An arginine on one helix of the target, a DNA-binding MerR transcriptional regulator from Actinomycetota, forms a salt bridge with the starting antibody Fv. Acidic neighbors lie along the same helix, with a patch of alanine and leucine nearby. All structures and binding effects here are computed, so however plausible, they remain unmeasured predictions.

Target: MDETGKLLQIGDVAERVGLSLRTVRYYEEQGLLTPESRTAGGFRLFSELQVDRLALIKQMKPLGFTIQEMRELLDARDQLQAAGPDARAAARELLSRYADDAAKRCAKLQEQLRQAEGLADQLRAEAG

Starting Fv: VH: QVQLVQSGAEVKKPGASVKVSCKASGYDVAVRYFHWVRQAPGQGLEWMGETGLGNSYTTYNEKFKGKATMTRDTSTSTAYMELSSLRSEDTAVYYCTITAYKALTPAYWGQGTLVTVSS VL: DIVMTQTPLSLSVTPGQPASISCRSSQSLEDFGGNNLLEWYLQKPGQSPKLLIYKVSNRFSGVPDRFSGSGSGTGFTLKISRVEAEDVGVYYCFQSLILRFTFGGGTKLEIK

This is the structural model for those sequences.
């Protein structure tokens, strides 16, 4: 089965995204991932949509977002697909705020990187 | 700013059901999580569950699965909690609460709804 | 479930004196991003609970700066630097890390 129709067990999902199995199970237990179906043996199967959600969660973690912020962002994305006009408009506003927040957190990381590079330069010069 | 107004006190007989409403008004209420919290007479607070955004999932404290049904109506900014098969042990004040922007934890609380179950 | 244990069960404080309330969780409240998801609430007599502190140490809007929170992992403290008469009520800690979310048993603060 190709990627568009492929269902993955949780271990394959974890490997695909580059997260530990323990981490992926944690996010599933918190409702951030939902199995699409189960095998005859009862093993959970996940779709590409669930892999995409996990990839987004992975990007949010180093920016310092909490698990509850991740849940809120993912729920807002779901509202864009399914909600009526009022709820969809509210969801767009919330996603815009998360985009602004992510941009601020990215800028903070870039400043930390510049400071770290400055330290490396200083130490090299002192050794010199 | 954000206000939550709950429906009035209810007196019910054992075996009946009750539906408590919680109308939210104010900024961003459509995208906020509603939580329900119980406080039995003379007792502490007990988290019952939460209702997510729009037609998102509802997550229950396992203790209340099958007892409580939590729903919301986005168009009216109203959350509902229905308790079924009432028993005297269900006598309590039931609070609805909504998360605040950035805090993402129960921040704005309704006035509470006393549900009394007696014969 | 994460069990939240508060100590003391009650305390009586002379106005102007400090107060400290402890909350211990049966599991770490740290998420994978290093955030500790621990909140403090106050329920004044006859009122609904009110949020005081979220994520250990962040005061909610309108909360006086005499309230402060600290801790990480499994141990957390709410401090009131100078207790005032309006601080009377029951204080609850709350964890929002793991479903089912849980409150502590409460700590009653009274004025002596």

H: and L: mark the antibody's heavy and light chains, each numbered sequentially; unprefixed residues belong to the target. Each candidate is built on and compared with the incumbent, the best design so far.

## Candidate 1

Q: What does L:L97I do in CDR-L3?

A: It is favored by the calculation and becomes the incumbent. Both isomers only graze Y26 and Q30, and a faint contact shifts from Q68 to I67. L:F32 also trades K61 for R22, but these changes do not explain the gain.

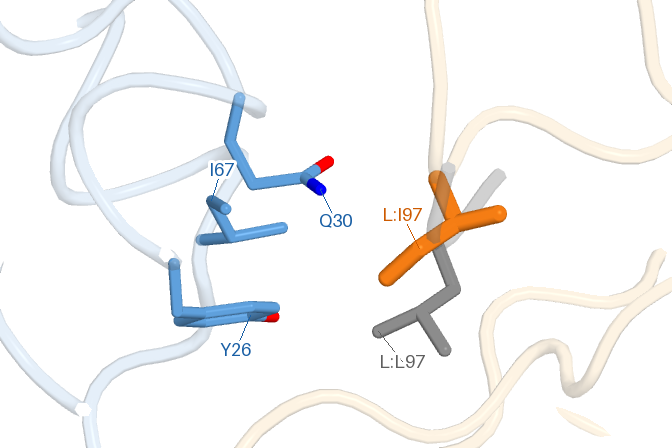
L:L97I beside Y26, Q30 and I67, with the old side chain gray, the new one orange and target residues blue. Throughout, dashed lines are the polar contacts of just the one model drawn; the text follows the consensus of the predictions, so the two can differ.

## Candidate 2

Q: How does L:F101Y, which adds a hydroxyl in CDR-L3, fare?

A: The calculation disfavors it. Phenylalanine brushed Q68 and R71, whereas tyrosine hydrogen-bonds to R71. However, H:S56 loses its hydrogen bond to Q79, and L:D31 its bond to the I67 backbone, which may outweigh the gains.

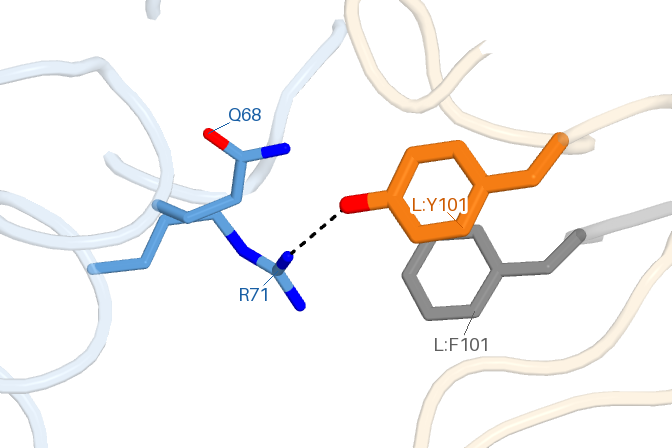
L:F101Y with Q68 and R71.

## Candidate 3

Q: What follows from H:D28N, H:V31N and L:L37S?

A: The trio is strongly disfavored, and no reliable complex is predicted. In CDR-H1, H:D28 had formed a salt bridge with R97 while H:V31 lay against A90 and E93; L:L37 skimmed I67 and Q68. Losing a charge and two nonpolar side chains could each contribute.

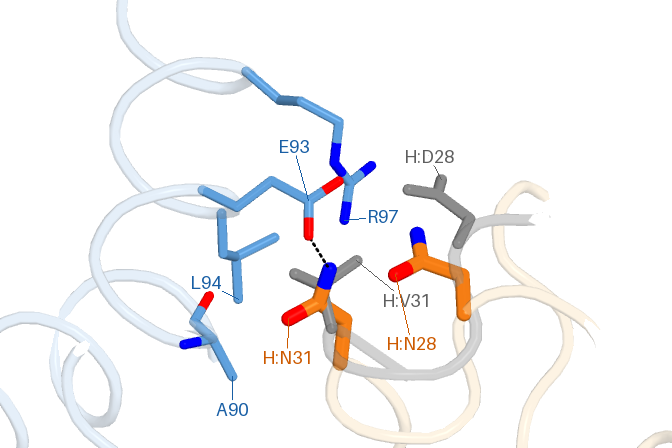
H:V31N and H:D28N with A90, E93, L94 and R97.

## Candidate 4

Q: What happens when H:L104V shortens a CDR-H3 side chain?

A: The calculation favors this mutation, and it is kept. Valine retains leucine's packing against Q68 and E72 but leaves E69, while H:Y33 shifts its packing from D75 to R71. The smaller residue may sit more comfortably against this polar helix.

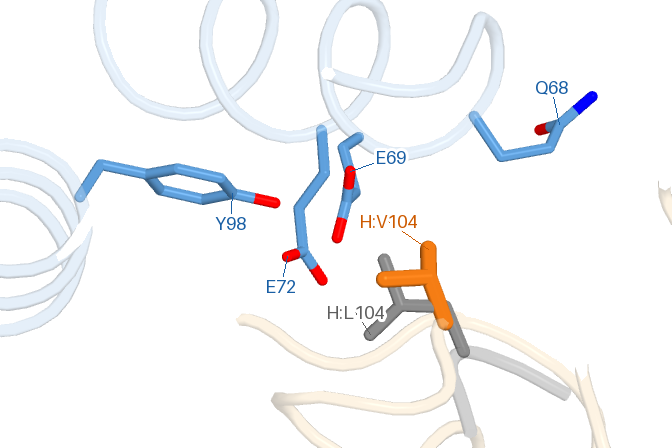
H:L104V with Q68, E69, E72 and Y98.

## Candidate 5

Q: How do H:D28Y, H:L53K and L:G33E perform together?

A: They are heavily disfavored, leaving the binding mode uncertain. Previously, H:D28 sat near the like-charged E93, H:L53 rested on D75 and Q79, and L:G33 grazed K61. Placing lysine near D75 and glutamate near K61 looks complementary, but all three side chains grow and might crowd the interface.

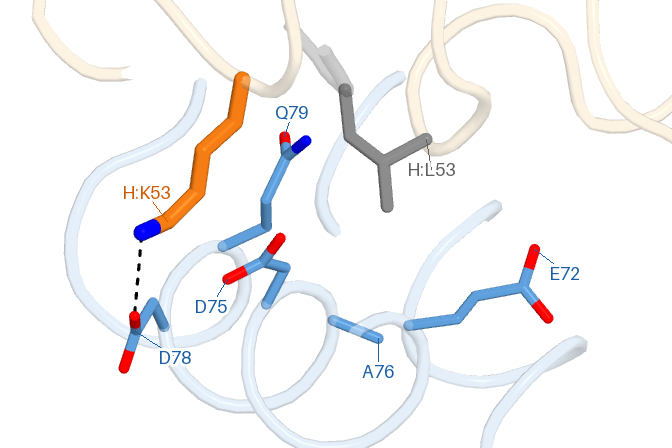
H:L53K with E72, D75, A76, D78 and Q79.

## Candidate 6

Q: What comes of H:L53P, H:Y57R and L:I98E?

A: This set is favored and becomes the incumbent. In CDR-H2, proline keeps leucine's contact with D75 but releases Q79. H:Y57 had hydrogen-bonded to R71 and D75; arginine instead forms a salt bridge with D75 and bonds to the G31 backbone, despite approaching R53. L:E98, like isoleucine, hardly reaches Q30. The charge pair may help, though no mutation is isolated.

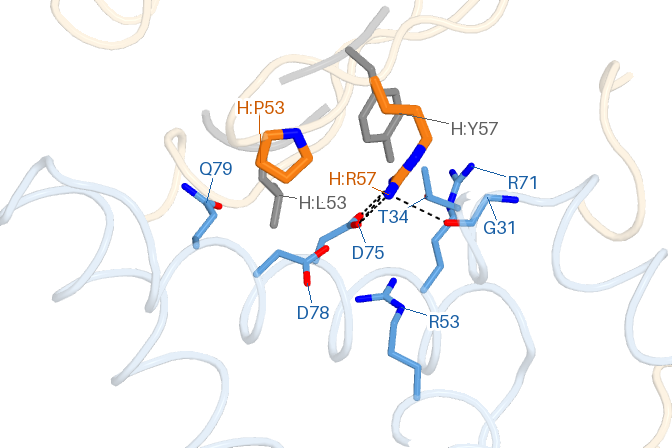
H:Y57R and H:L53P with G31, R53, R71, D75 and Q79.

## Candidate 7

Q: Where do H:V31I, H:Y33L and H:R57D lead?

A: To a design the calculation strongly disfavors. H:I31 adds Q79 to valine's contacts with A90, A91 and L94, but H:L33 loses tyrosine's hydrogen bonds to R71 and D75. H:D57 swaps the salt bridge with D75 for one with R71, leaving two acids close together. Losing both partners of D75 may be the main cost.

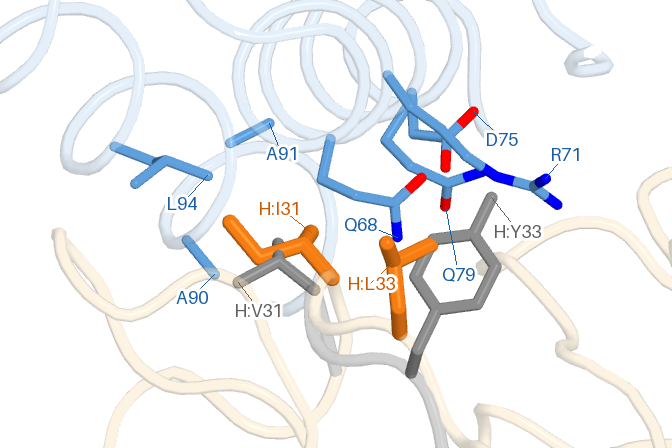
H:V31I and H:Y33L with R71, D75, Q79, A90, A91 and L94.

## Candidate 8

Q: What is the effect of H:Y33R alone?

A: The calculation is essentially indifferent, so the incumbent stays. Tyrosine's hydrogen bonds to R71 and D75 give way to a salt bridge with D75. Repulsion from the adjacent R71 may offset that attraction.

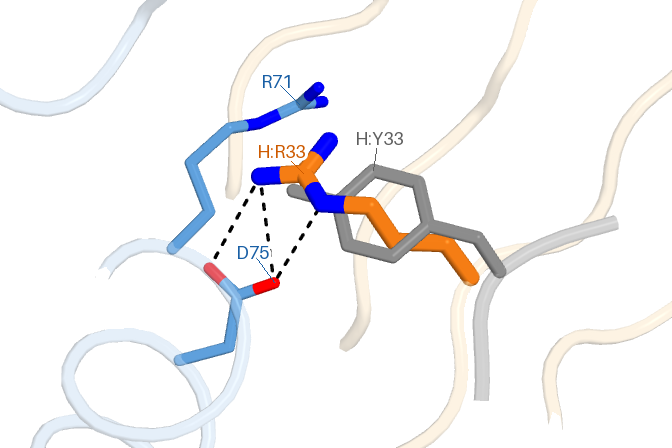
H:Y33R with R71 and D75.

## Candidate 9

Q: How does L:F32I in CDR-L1 compare?

A: It comes out about level and is not adopted. Isoleucine keeps Y27 and K61, gives up the ring's contacts with T23 and Y26, and picks up M70. This patch seems to accept either hydrophobic shape.

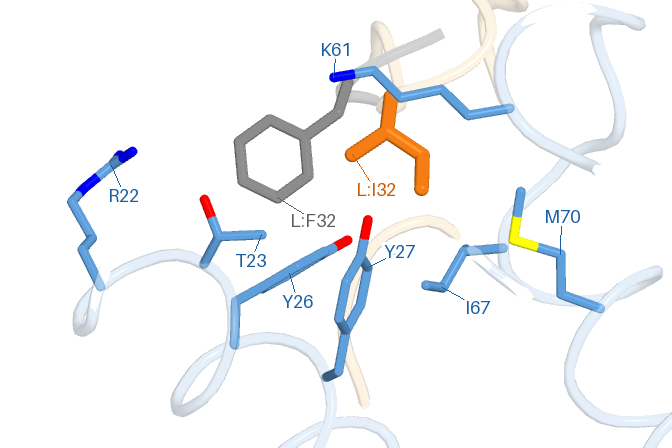
L:F32I with T23, Y26, Y27, K61 and M70.

## Candidate 10

Q: What results from H:Y101D, L:N35Y and L:L99H?

A: The combination is disfavored. H:D101 forms a salt bridge with R97 but gives up tyrosine's packing on L94, R97 and Y98. L:Y35 still touches T66 but loses asparagine's hydrogen bond to the G64 backbone, and L:H99 loses leucine's packing and backbone bond at Q30. One charge pair apparently cannot repay these losses.

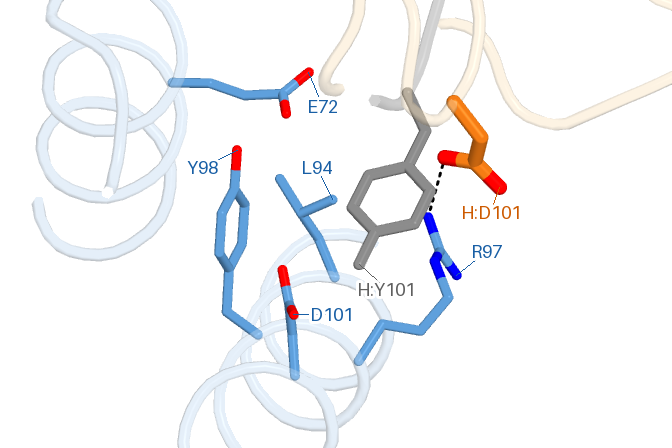
H:Y101D with L94, R97 and Y98.

## Candidate 11

Q: What do L:D31N, L:I97M and L:F101H change?

A: Neither favored nor disfavored, they leave the incumbent in place. L:N31 preserves aspartate's bond to the I67 backbone and adds one to Y26, while L:M97 loses the backbone bond that L:I97 was making to Y26. L:H101 remains as peripheral to Q68 and R71 as phenylalanine. Gains and losses may cancel.

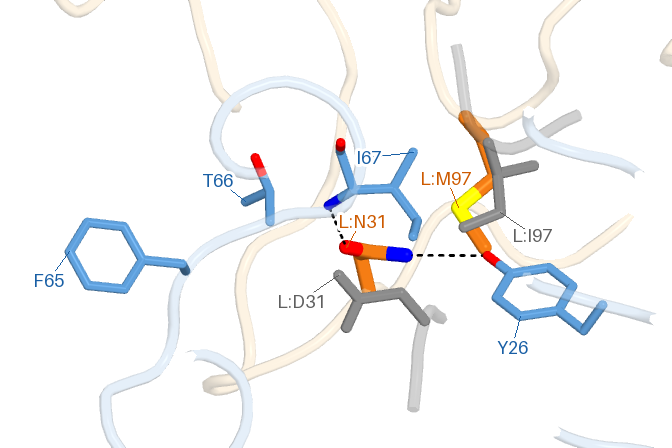
L:D31N and L:I97M with Y26, T66 and I67.

## Candidate 12

Q: How does the smaller side chain of H:Y33T fare?

A: The calculation shows no real preference, and tyrosine stays. Threonine scarcely reaches D75 and loses both hydrogen bonds, and the H:E50 salt bridge with R71 also disappears. New contacts, H:Y27 with E93 and H:R57 with R71, may compensate.

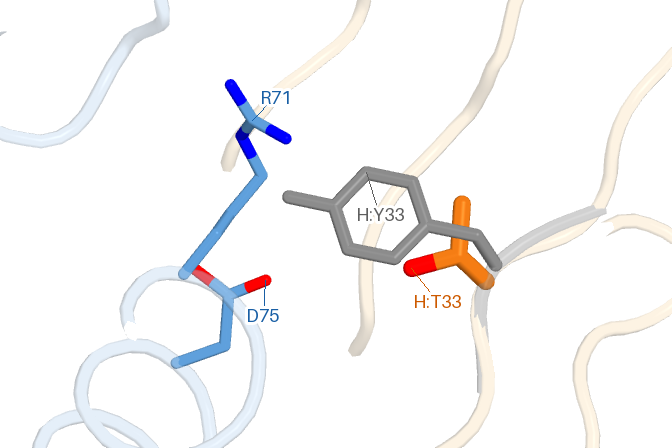
H:Y33T with R71 and D75.

## Candidate 13

Q: What is the outcome of H:V31T, H:G54Y and L:D31I?

A: They are disfavored by a wide margin. H:T31 brings a hydroxyl to the nonpolar A90 and L94 and loses A91. H:Y54, despite its bulk, only grazes Q79, as glycine did. L:I31 lacks aspartate's hydrogen bond to the I67 backbone. Any of these could share the blame.

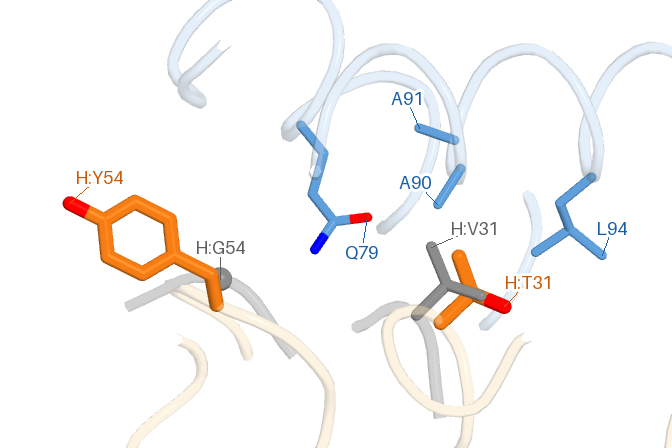
H:V31T and H:G54Y with Q79, A90, A91 and L94.

## Candidate 14

Q: What happens when H:Y33R joins L:L37K and L:I97R?

A: The calculation favors all three together, and they are kept. H:R33 again trades hydrogen bonds for a salt bridge with D75, close to R71. L:K37 extends leucine's packing on T66 to Q68, and L:R97 hydrogen-bonds to Y26 in place of isoleucine's backbone bond. Since H:Y33R alone was neutral, the gain probably requires one or both light-chain mutations.

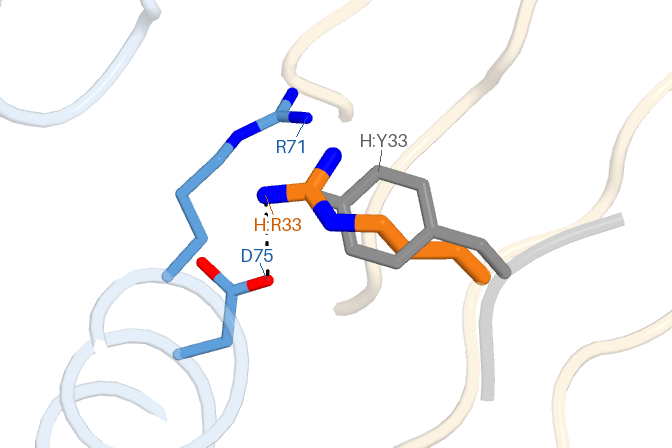
H:Y33R with R71 and D75.

## The resulting design

Candidate 14 is the overall best, strongly favored over the start and with a confidently predicted interface. It carries H:Y33R, H:L53P, H:Y57R, H:L104V, L:L37K, L:L97R and L:I98E.

Final Fv: VH: QVQLVQSGAEVKKPGASVKVSCKASGYDVAVRRFHWVRQAPGQGLEWMGETGPGNSRTTYNEKFKGKATMTRDTSTSTAYMELSSLRSEDTAVYYCTITAYKAVTPAYWGQGTLVTVSS VL: DIVMTQTPLSLSVTPGQPASISCRSSQSLEDFGGNNKLEWYLQKPGQSPKLLIYKVSNRFSGVPDRFSGSGSGTGFTLKISRVEAEDVGVYYCFQSRELRFTFGGGTKLEIK

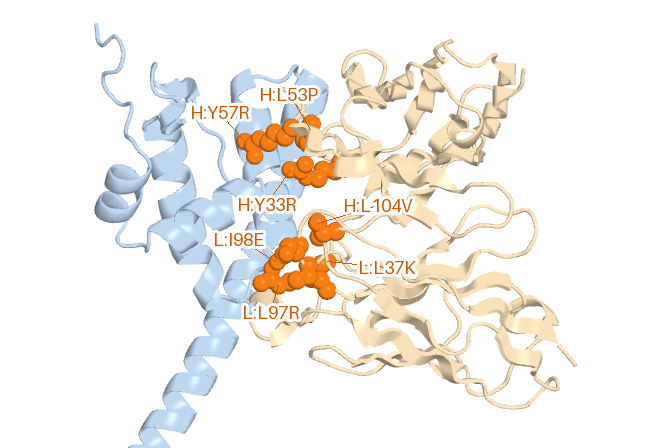
The whole final complex, with the target pale blue, the binder pale orange and side chains that differ from the start as orange spheres.

## What the target wants

Along the R71 helix, the predictions favor complementary charges: H:E50 for R71, H:R33 for D75 and L:K55 for E69, with compact H:V104 against Q68 and E72. Position H:33 is flexible, accepting tyrosine, arginine or threonine about equally.

The favored design covers A90, A91 and L94 with nonpolar H:V31, and L94, R97 and Y98 with aromatic H:Y101. In the light chain, it places a hydrophobic residue at L:32 against Y27 and M70, small polar side chains at L:31 and L:35 to bond with the I67 and G64 backbones, L:L99 against Q30, and hydrogen-bonding partners for Y26 at L:97 and L:98.

The predictions argue against tyrosine at L:101. More tentatively, because these mutations came in groups, they discourage replacing H:V31 or H:D28, putting an acid at H:57 beside D75, trading H:Y101's packing for a salt bridge, and giving up hydrogen bonds to the target's backbone around G64 and I67.